The target is a CBS domain-containing protein from Neobacillus cucumis.

Target sequence: MTTVQDIMSKDVKVCTLHEPVTAAAKIMRDINCGSVPVCEDKKVVGMITDRDIVLNCVADEKNCSSIHCHEIMTSEVITCSPETDAHECARMMSENQIRRIPVVQNGELVGMCAIGDLATVDIHINEAGDALSHISQSLQ

Starting binder sequence: SEELRELTYETARRVVRRYPGLSFEEKVARARRELAAANARRAEPFDLEAEPQAIGRLYKLIRKLSR

Predicted complex (target, then binder):
């Protein structure tokens, strides 16, 4: 397996621009993740993180059930393509300090690549020096 | 691209300045149409369907510029 398409998850949980922030928070809880793509018609228009919710809703004492995802999302989303090399995807995660990258083809969300997906392929042995792959080093 | 980001910013700024009486959602809808029109006038238009983050940027910019 050498590309993101080979290792990505295809059943991606997302929220929409006008859904309440609590919808994103529930996804984070249900699948145990810290980030959720914000979409319109299968197109990734933003990203919302647990940090966004804490800093821009909870800290401001706003009601997260009445605040929409577009109000606190990050519009600068790091994405990759299905053809992206898995080593490059790992580098993108390390460089941007993220654990999940939306996979986009022709502007449409087609998958999600998570750090755990990368750990299931041979290439993660060479990535063992990355902070994100310490488990494989410790098991040697 | 940097050029698309600049086009998006100028579009949002123009809509906010020109139509202060529109609601937030009306401003976003107007800015989306104006971005598409301005893009279509370019010698080499961006493929906006492949650049959906411009939509997210319009939302953020219109909110910021509207205070």

Every structure and binding outcome here is a computed prediction, with no experiment behind it.

## Variant 1: E49->N

Does E49->N confer improved recognition of the target? Prediction: no, recognition is essentially unaffected.

On the binder's third helix, E49 forms a salt bridge and a backbone hydrogen bond with target K43. Neutral asparagine simply rests against that lysine. Elsewhere, binder R63 loosens its hold on target H70 and pairs with target E71. The charge at position 49 seems dispensable, and the starting design remains the parent, the best design so far.

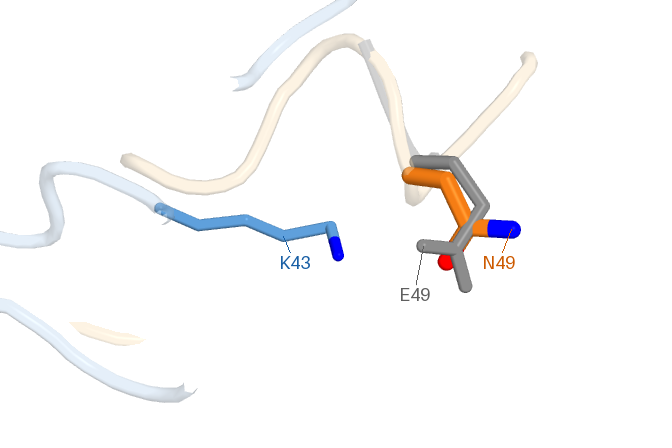
E49->N beside target K43, with the old side chain in gray, the new one in orange and the target in blue. Throughout, dashed lines are the polar contacts of just the one model drawn; the text goes by what most predictions agree on, which may be fewer bonds.

## Variant 2: R67->Q

Is R67->Q likely to strengthen binding? Prediction: no, it is probably neutral.

Neither arginine nor glutamine at the binder's tail makes steady contact with the target. Binder R63 again loses its packing and backbone hydrogen bond with target H70, suggesting that these contribute little. The mutation is not kept.

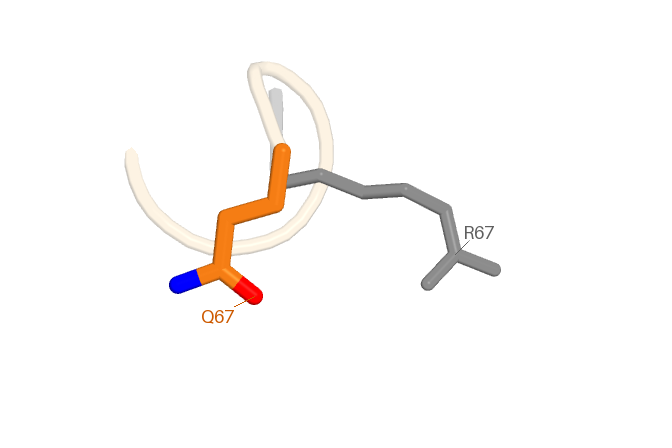
R67->Q, with no target residue near enough to draw.

## Variant 3: E49->N/P52->S/I62->V

Any binding penalty from E49->N/P52->S/I62->V? Prediction: none, and no bonus either.

All three sit on the third helix. N49 again trades the salt bridge for packing against target K43. Binder P52 lies against target K43 and V44; serine keeps the K43 contact and hydrogen-bonds to the V44 backbone. Position 62 has no steady target contact either way, and binder R63 stops packing against target H70. The changes are tolerated together, but the parent stays.

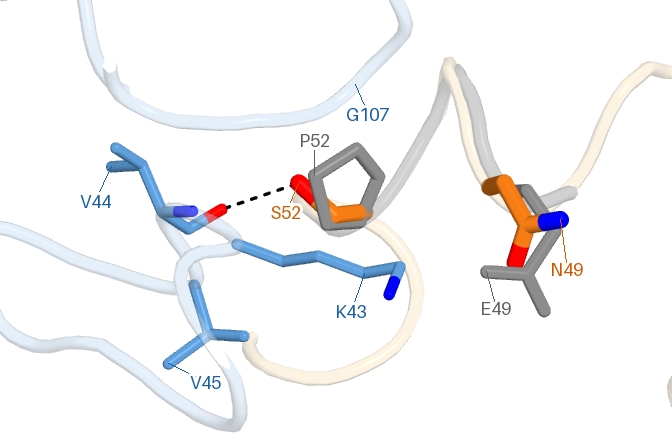
P52->S and E49->N near target K43, V44, V45 and G107.

## Variant 4: P52->L/R57->N/Y59->Q

Does P52->L/R57->N/Y59->Q confer improved recognition of the target? Prediction: no, recognition worsens sharply.

The variant has no reliable docked structure, so only the parent's contacts can guide us. Leucine adds bulk where P52 meets target K43 and V44. Asparagine removes the charge that pairs R57 with target E76. Glutamine replaces the Y59 ring, which lies against target L17, H18 and H70 and hydrogen-bonds to H18. Any of these could be responsible, and none is kept.

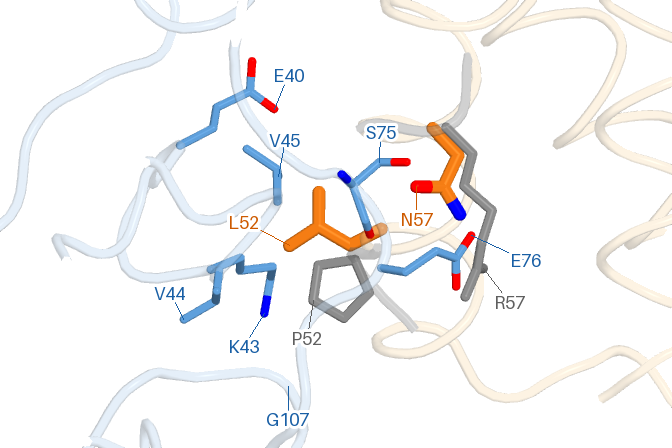
P52->L and R57->N overlaid on the parent's pose, near target K43, V44 and E76.

## Variant 5: A43->G

Is A43->G likely to strengthen binding? Prediction: no, it probably makes no difference.

Binder A43 sits in a loop with no lasting target contact, and glycine makes none either. Losing a methyl group here seems harmless, and the parent is unchanged.

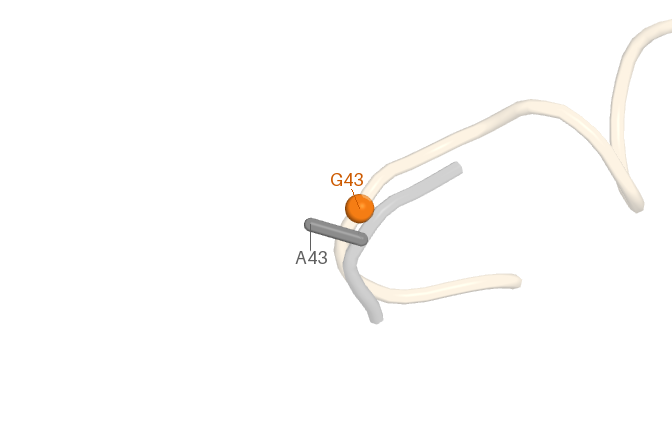
A43->G, with no target residue within drawing range.

## Variant 6: E49->T/Q53->F/R63->H

Any binding penalty from E49->T/Q53->F/R63->H? Prediction: yes, a heavy one.

No convincing complex emerges. Threonine gives up the salt bridge to target K43, and histidine shortens the side chain that reaches target H70 and E71. Binder Q53 packs against target V77 and hydrogen-bonds to its backbone, a bond phenylalanine's ring cannot make. That makes Q53->F a reasonable suspect, though it is not tested alone. All three are dropped.

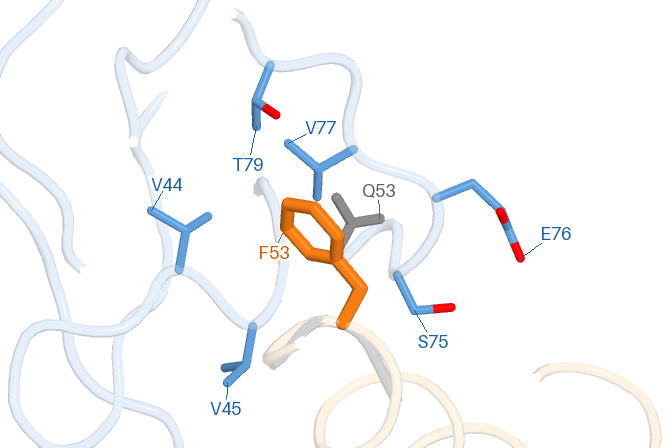
Q53->F near target V44, V45, E76 and V77.

## Variant 7: F24->Y

Does F24->Y confer improved recognition of the target? Prediction: no, recognition gets much worse.

F24, on the binder's second helix, rests against target H70. Tyrosine adds only a hydroxyl, yet the variant no longer docks reliably. There may be no room or hydrogen-bond partner for a polar group at the ring's tip. The parent keeps F24.

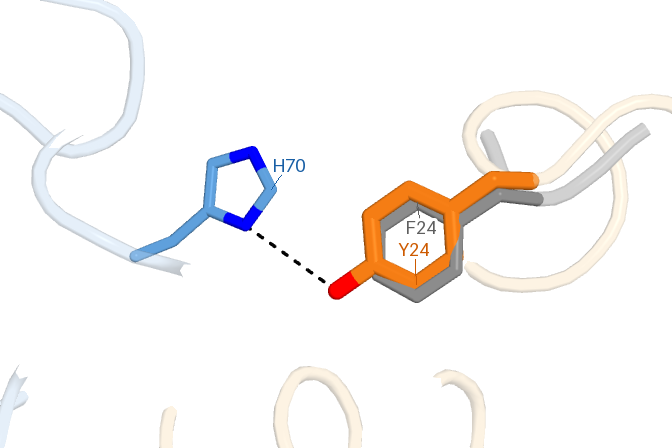
F24->Y beside target H70.

## Variant 8: I55->L

Is I55->L likely to strengthen binding? Prediction: no, it probably weakens it greatly.

I55, on the third helix, makes a hydrophobic contact with target V45. Leucine is the same size and similarly oily, but branches farther from the backbone, and it yields no dependable binding arrangement. Shape appears to matter here as well as hydrophobicity, so I55 stays.

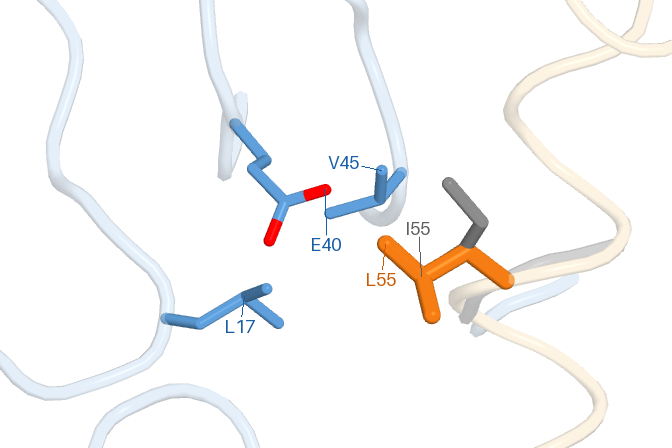
I55->L near target L17, E40 and V45.

## Variant 9: F24->K

Any binding penalty from F24->K? Prediction: yes, a large one.

Lysine replaces the flat ring against target H70 with a flexible, charged chain, and the binder's placement becomes uncertain. Together with the tyrosine result, this suggests that position 24 needs a nonpolar side chain, whether for the target contact or for the binder's own fold. The mutation is discarded.

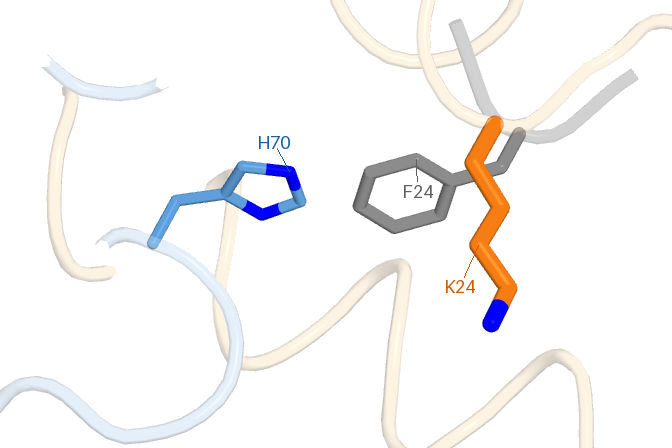
F24->K beside target H70.

## Variant 10: G56->V

Does G56->V confer improved recognition of the target? Prediction: no, recognition falls steeply.

Binder G56 only grazes target V45, M73 and S75, which might look like a gap worth filling. With valine, however, no credible complex forms. Glycine's lack of a side chain probably lets the third helix lie close to the target, and the parent retains it.

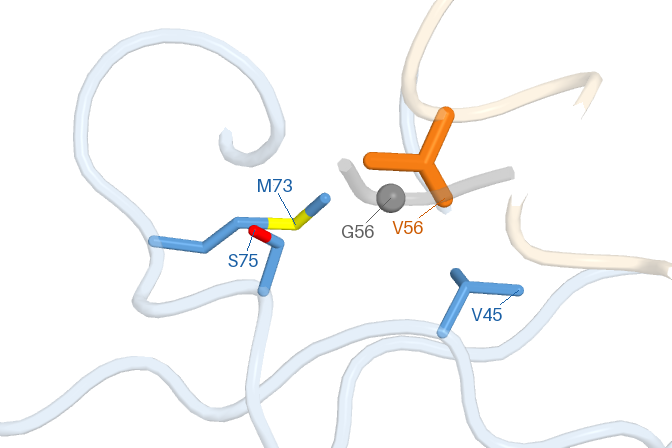
G56->V facing target V45, M73 and S75.

## Variant 11: E25->A/G56->I/Y59->R

Is E25->A/G56->I/Y59->R likely to strengthen binding? Prediction: no, it probably weakens it severely.

This variant also lacks a trustworthy docked structure. Alanine trims E25, which only brushes target H18 and H70, while arginine removes the aromatic ring lying across target L17, H18 and H70. Isoleucine puts even more bulk at position 56 than valine did. That could be enough to explain the result, so we learn little about the other two mutations. The parent stands.

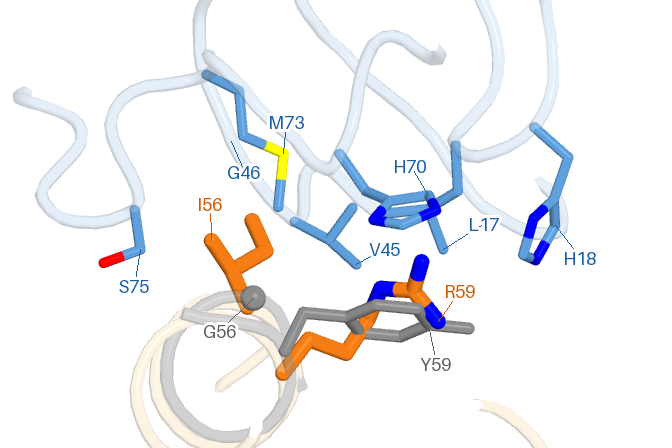
Y59->R and G56->I overlaid on the parent's pose, near target L17, H18, V45, H70 and M73.

## Variant 12: E25->D/E49->N/R63->P

Any binding penalty from E25->D/E49->N/R63->P? Prediction: none; it is a large bonus.

The mutated residues themselves make less contact than before. D25 only skims target H18. N49 loses the salt bridge and lightly touches target K43, N106 and G107. P63 gives up arginine's hydrogen bonds to target H70 and its packing against H70 and E71.

The new contacts come from binder K60. Already hydrogen-bonded to the backbone of target M73, it now also bonds to the backbones of H70 and E71 and packs against M73. Lysine's charged tip suits the exposed carbonyls at the end of a helix like this one in the target. Removing R63 may clear the way, but R63->P is not tested alone, so the credit belongs to the combination. This variant becomes the parent.

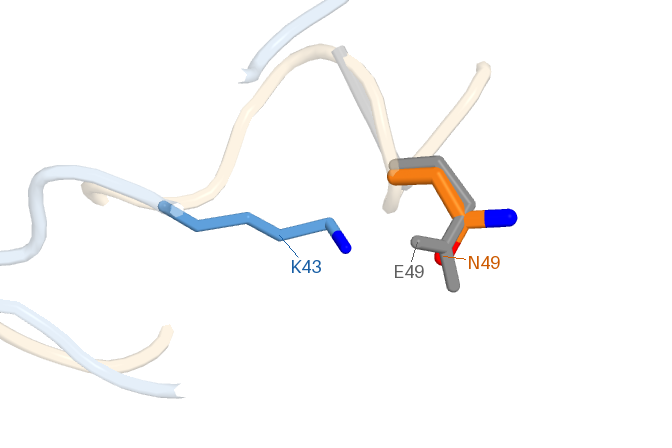
E49->N beside target K43.

## Variant 13: P52->I

Does P52->I confer improved recognition of the target? Prediction: no, recognition deteriorates badly.

Compact proline fits against target K43 and V44, whereas isoleucine leaves the binder without a well-defined position on the target. The larger, branched side chain may crowd this strand, as leucine may have in variant 4. It is not kept.

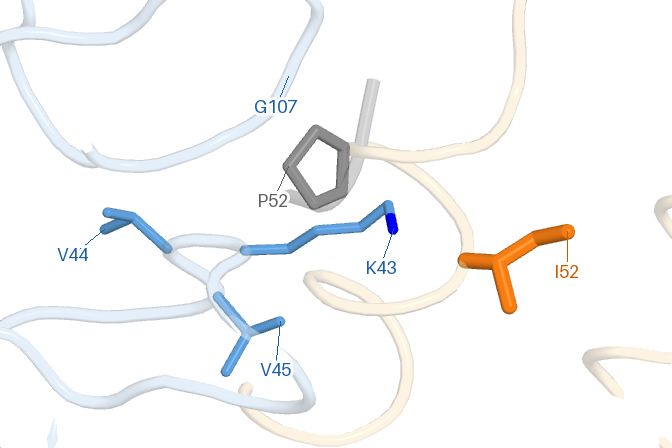
P52->I overlaid on the parent's pose, near target K43, V44, V45 and G107.

## Variant 14: D25->N

Is D25->N likely to strengthen binding? Prediction: no, the effect is probably neutral.

Aspartate and asparagine both make only glancing contact with target H18. A negative charge seems unnecessary at this edge of the second helix, and the parent stays as it is.

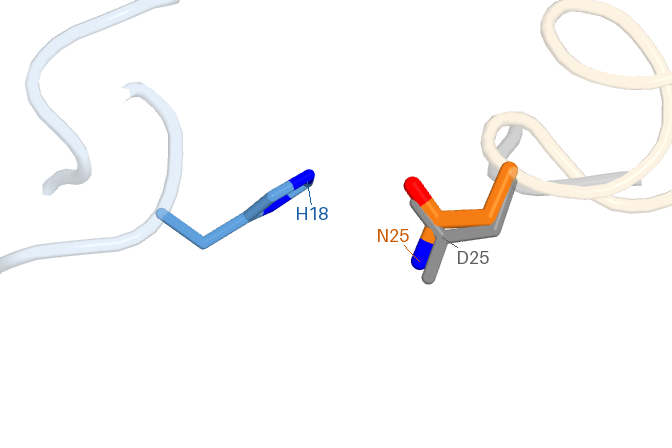
D25->N beside target H18.

## Variant 15: R57->M

Any binding penalty from R57->M? Prediction: yes, a clear penalty.

Binder R57 forms a salt bridge with target E76. Methionine is also long and flexible, but it is uncharged and merely brushes target S75. The lost charge pair is the likely cause, so R57 stays.

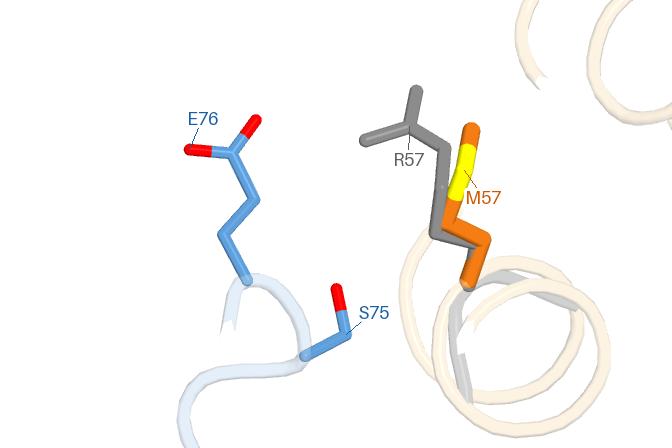
R57->M near target S75 and E76.

## Variant 16: P52->S

Does P52->S confer improved recognition of the target? Prediction: yes, recognition improves.

Where proline packs against target K43 and V44, serine only lightly touches K43, V44, V45 and G107. Its neighbors gain instead: binder L48 packs against target N106, and binder N49 hydrogen-bonds to target T79 and rests against V104. A small residue without proline's rigid ring may let this end of the third helix settle more favorably.

The same mutation was part of the neutral variant 3, so its benefit seems to depend on the surrounding sequence. This variant is the new parent.

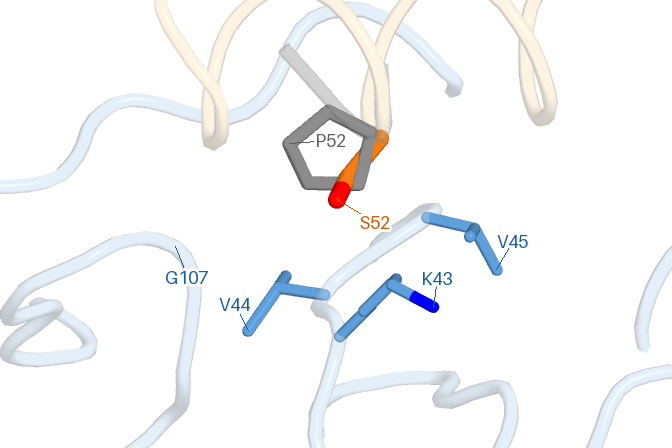
P52->S near target K43, V44, V45 and G107.

## Variant 17: L48->Y

Is L48->Y likely to strengthen binding? Prediction: no, it probably weakens it substantially.

Tyrosine lies against target N106 and G107 just as leucine does, but other contacts shift. Binder N49 loses its packing with target V104, binder Q53 with target V77, and binder Y59 with target H18, although Y59 gains a hydrogen bond to target E40. The larger ring may nudge the whole helix out of place. L48 is retained.

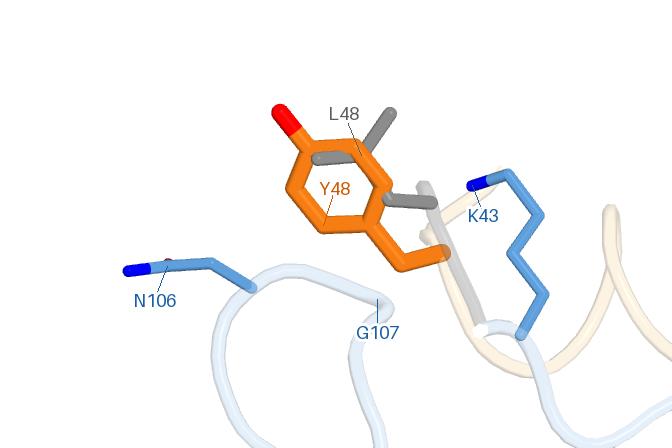
L48->Y near target K43, N106 and G107.

## Variant 18: D25->E

Any binding penalty from D25->E? Prediction: none, but no bonus either.

Restoring the original glutamate loses only a faint touch on target H18. This suggests that E25->D contributed little to the gain in variant 12. The parent keeps D25.

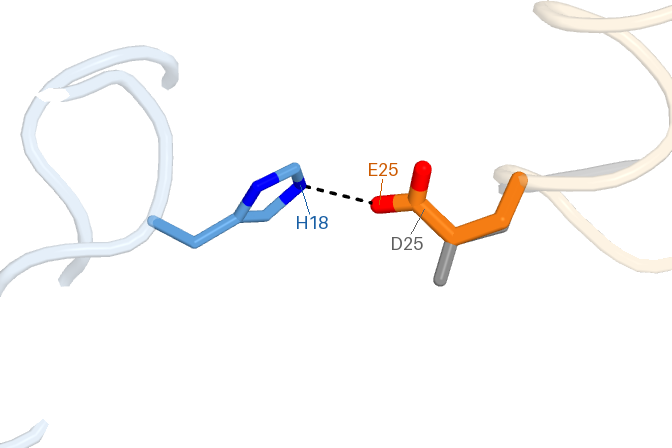
D25->E near target H18.

## What this target wants

The best design is variant 16, which carries E25->D/E49->N/P52->S/R63->P. It has a confidently modelled interface and is predicted to bind far better than the starting design.

Final binder sequence: SEELRELTYETARRVVRRYPGLSFDEKVARARRELAAANARRAEPFDLNAESQAIGRLYKLIPKLSR

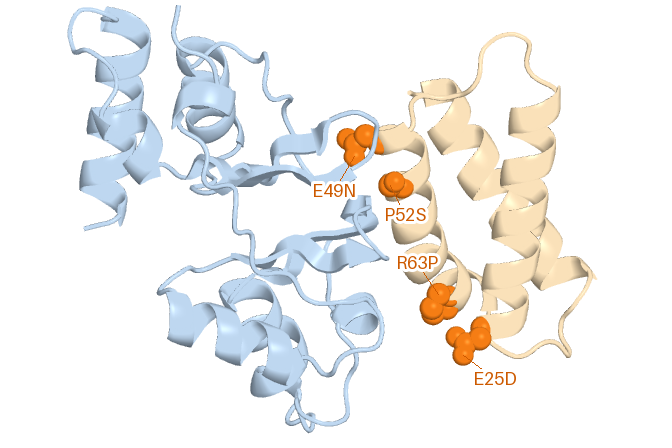
The final complex, with the target in pale blue, the binder in pale orange and side chains that differ from the start as orange spheres.

The predictions favor a binder whose third helix lies close along the target. That means glycine at position 56, a small residue such as serine at 52, isoleucine at 55 against target V45, and leucine at 48 against target N106 and G107. On the second helix, they favor phenylalanine at 24 against target H70. Binder Y59 covers target L17, H18 and H70, though it is never mutated alone.

The favored polar contacts are R57 paired with target E76, and K60 bonded to the backbone of target H70, E71 and M73, an arrangement that appears in the combination containing P63. Binder N49 reaches target T79, and binder Q53 reaches the backbone of target V77. Salt bridges from binder R5 to target E76 and from binder R32 to target E40 persist but go untested. Binder positions 25, 43 and 67 tolerate the substitutions tried.

The predictions argue against added bulk at binder positions 48, 52 and 56, polar groups at 24, a differently branched side chain at 55, and losing the positive charge at 57.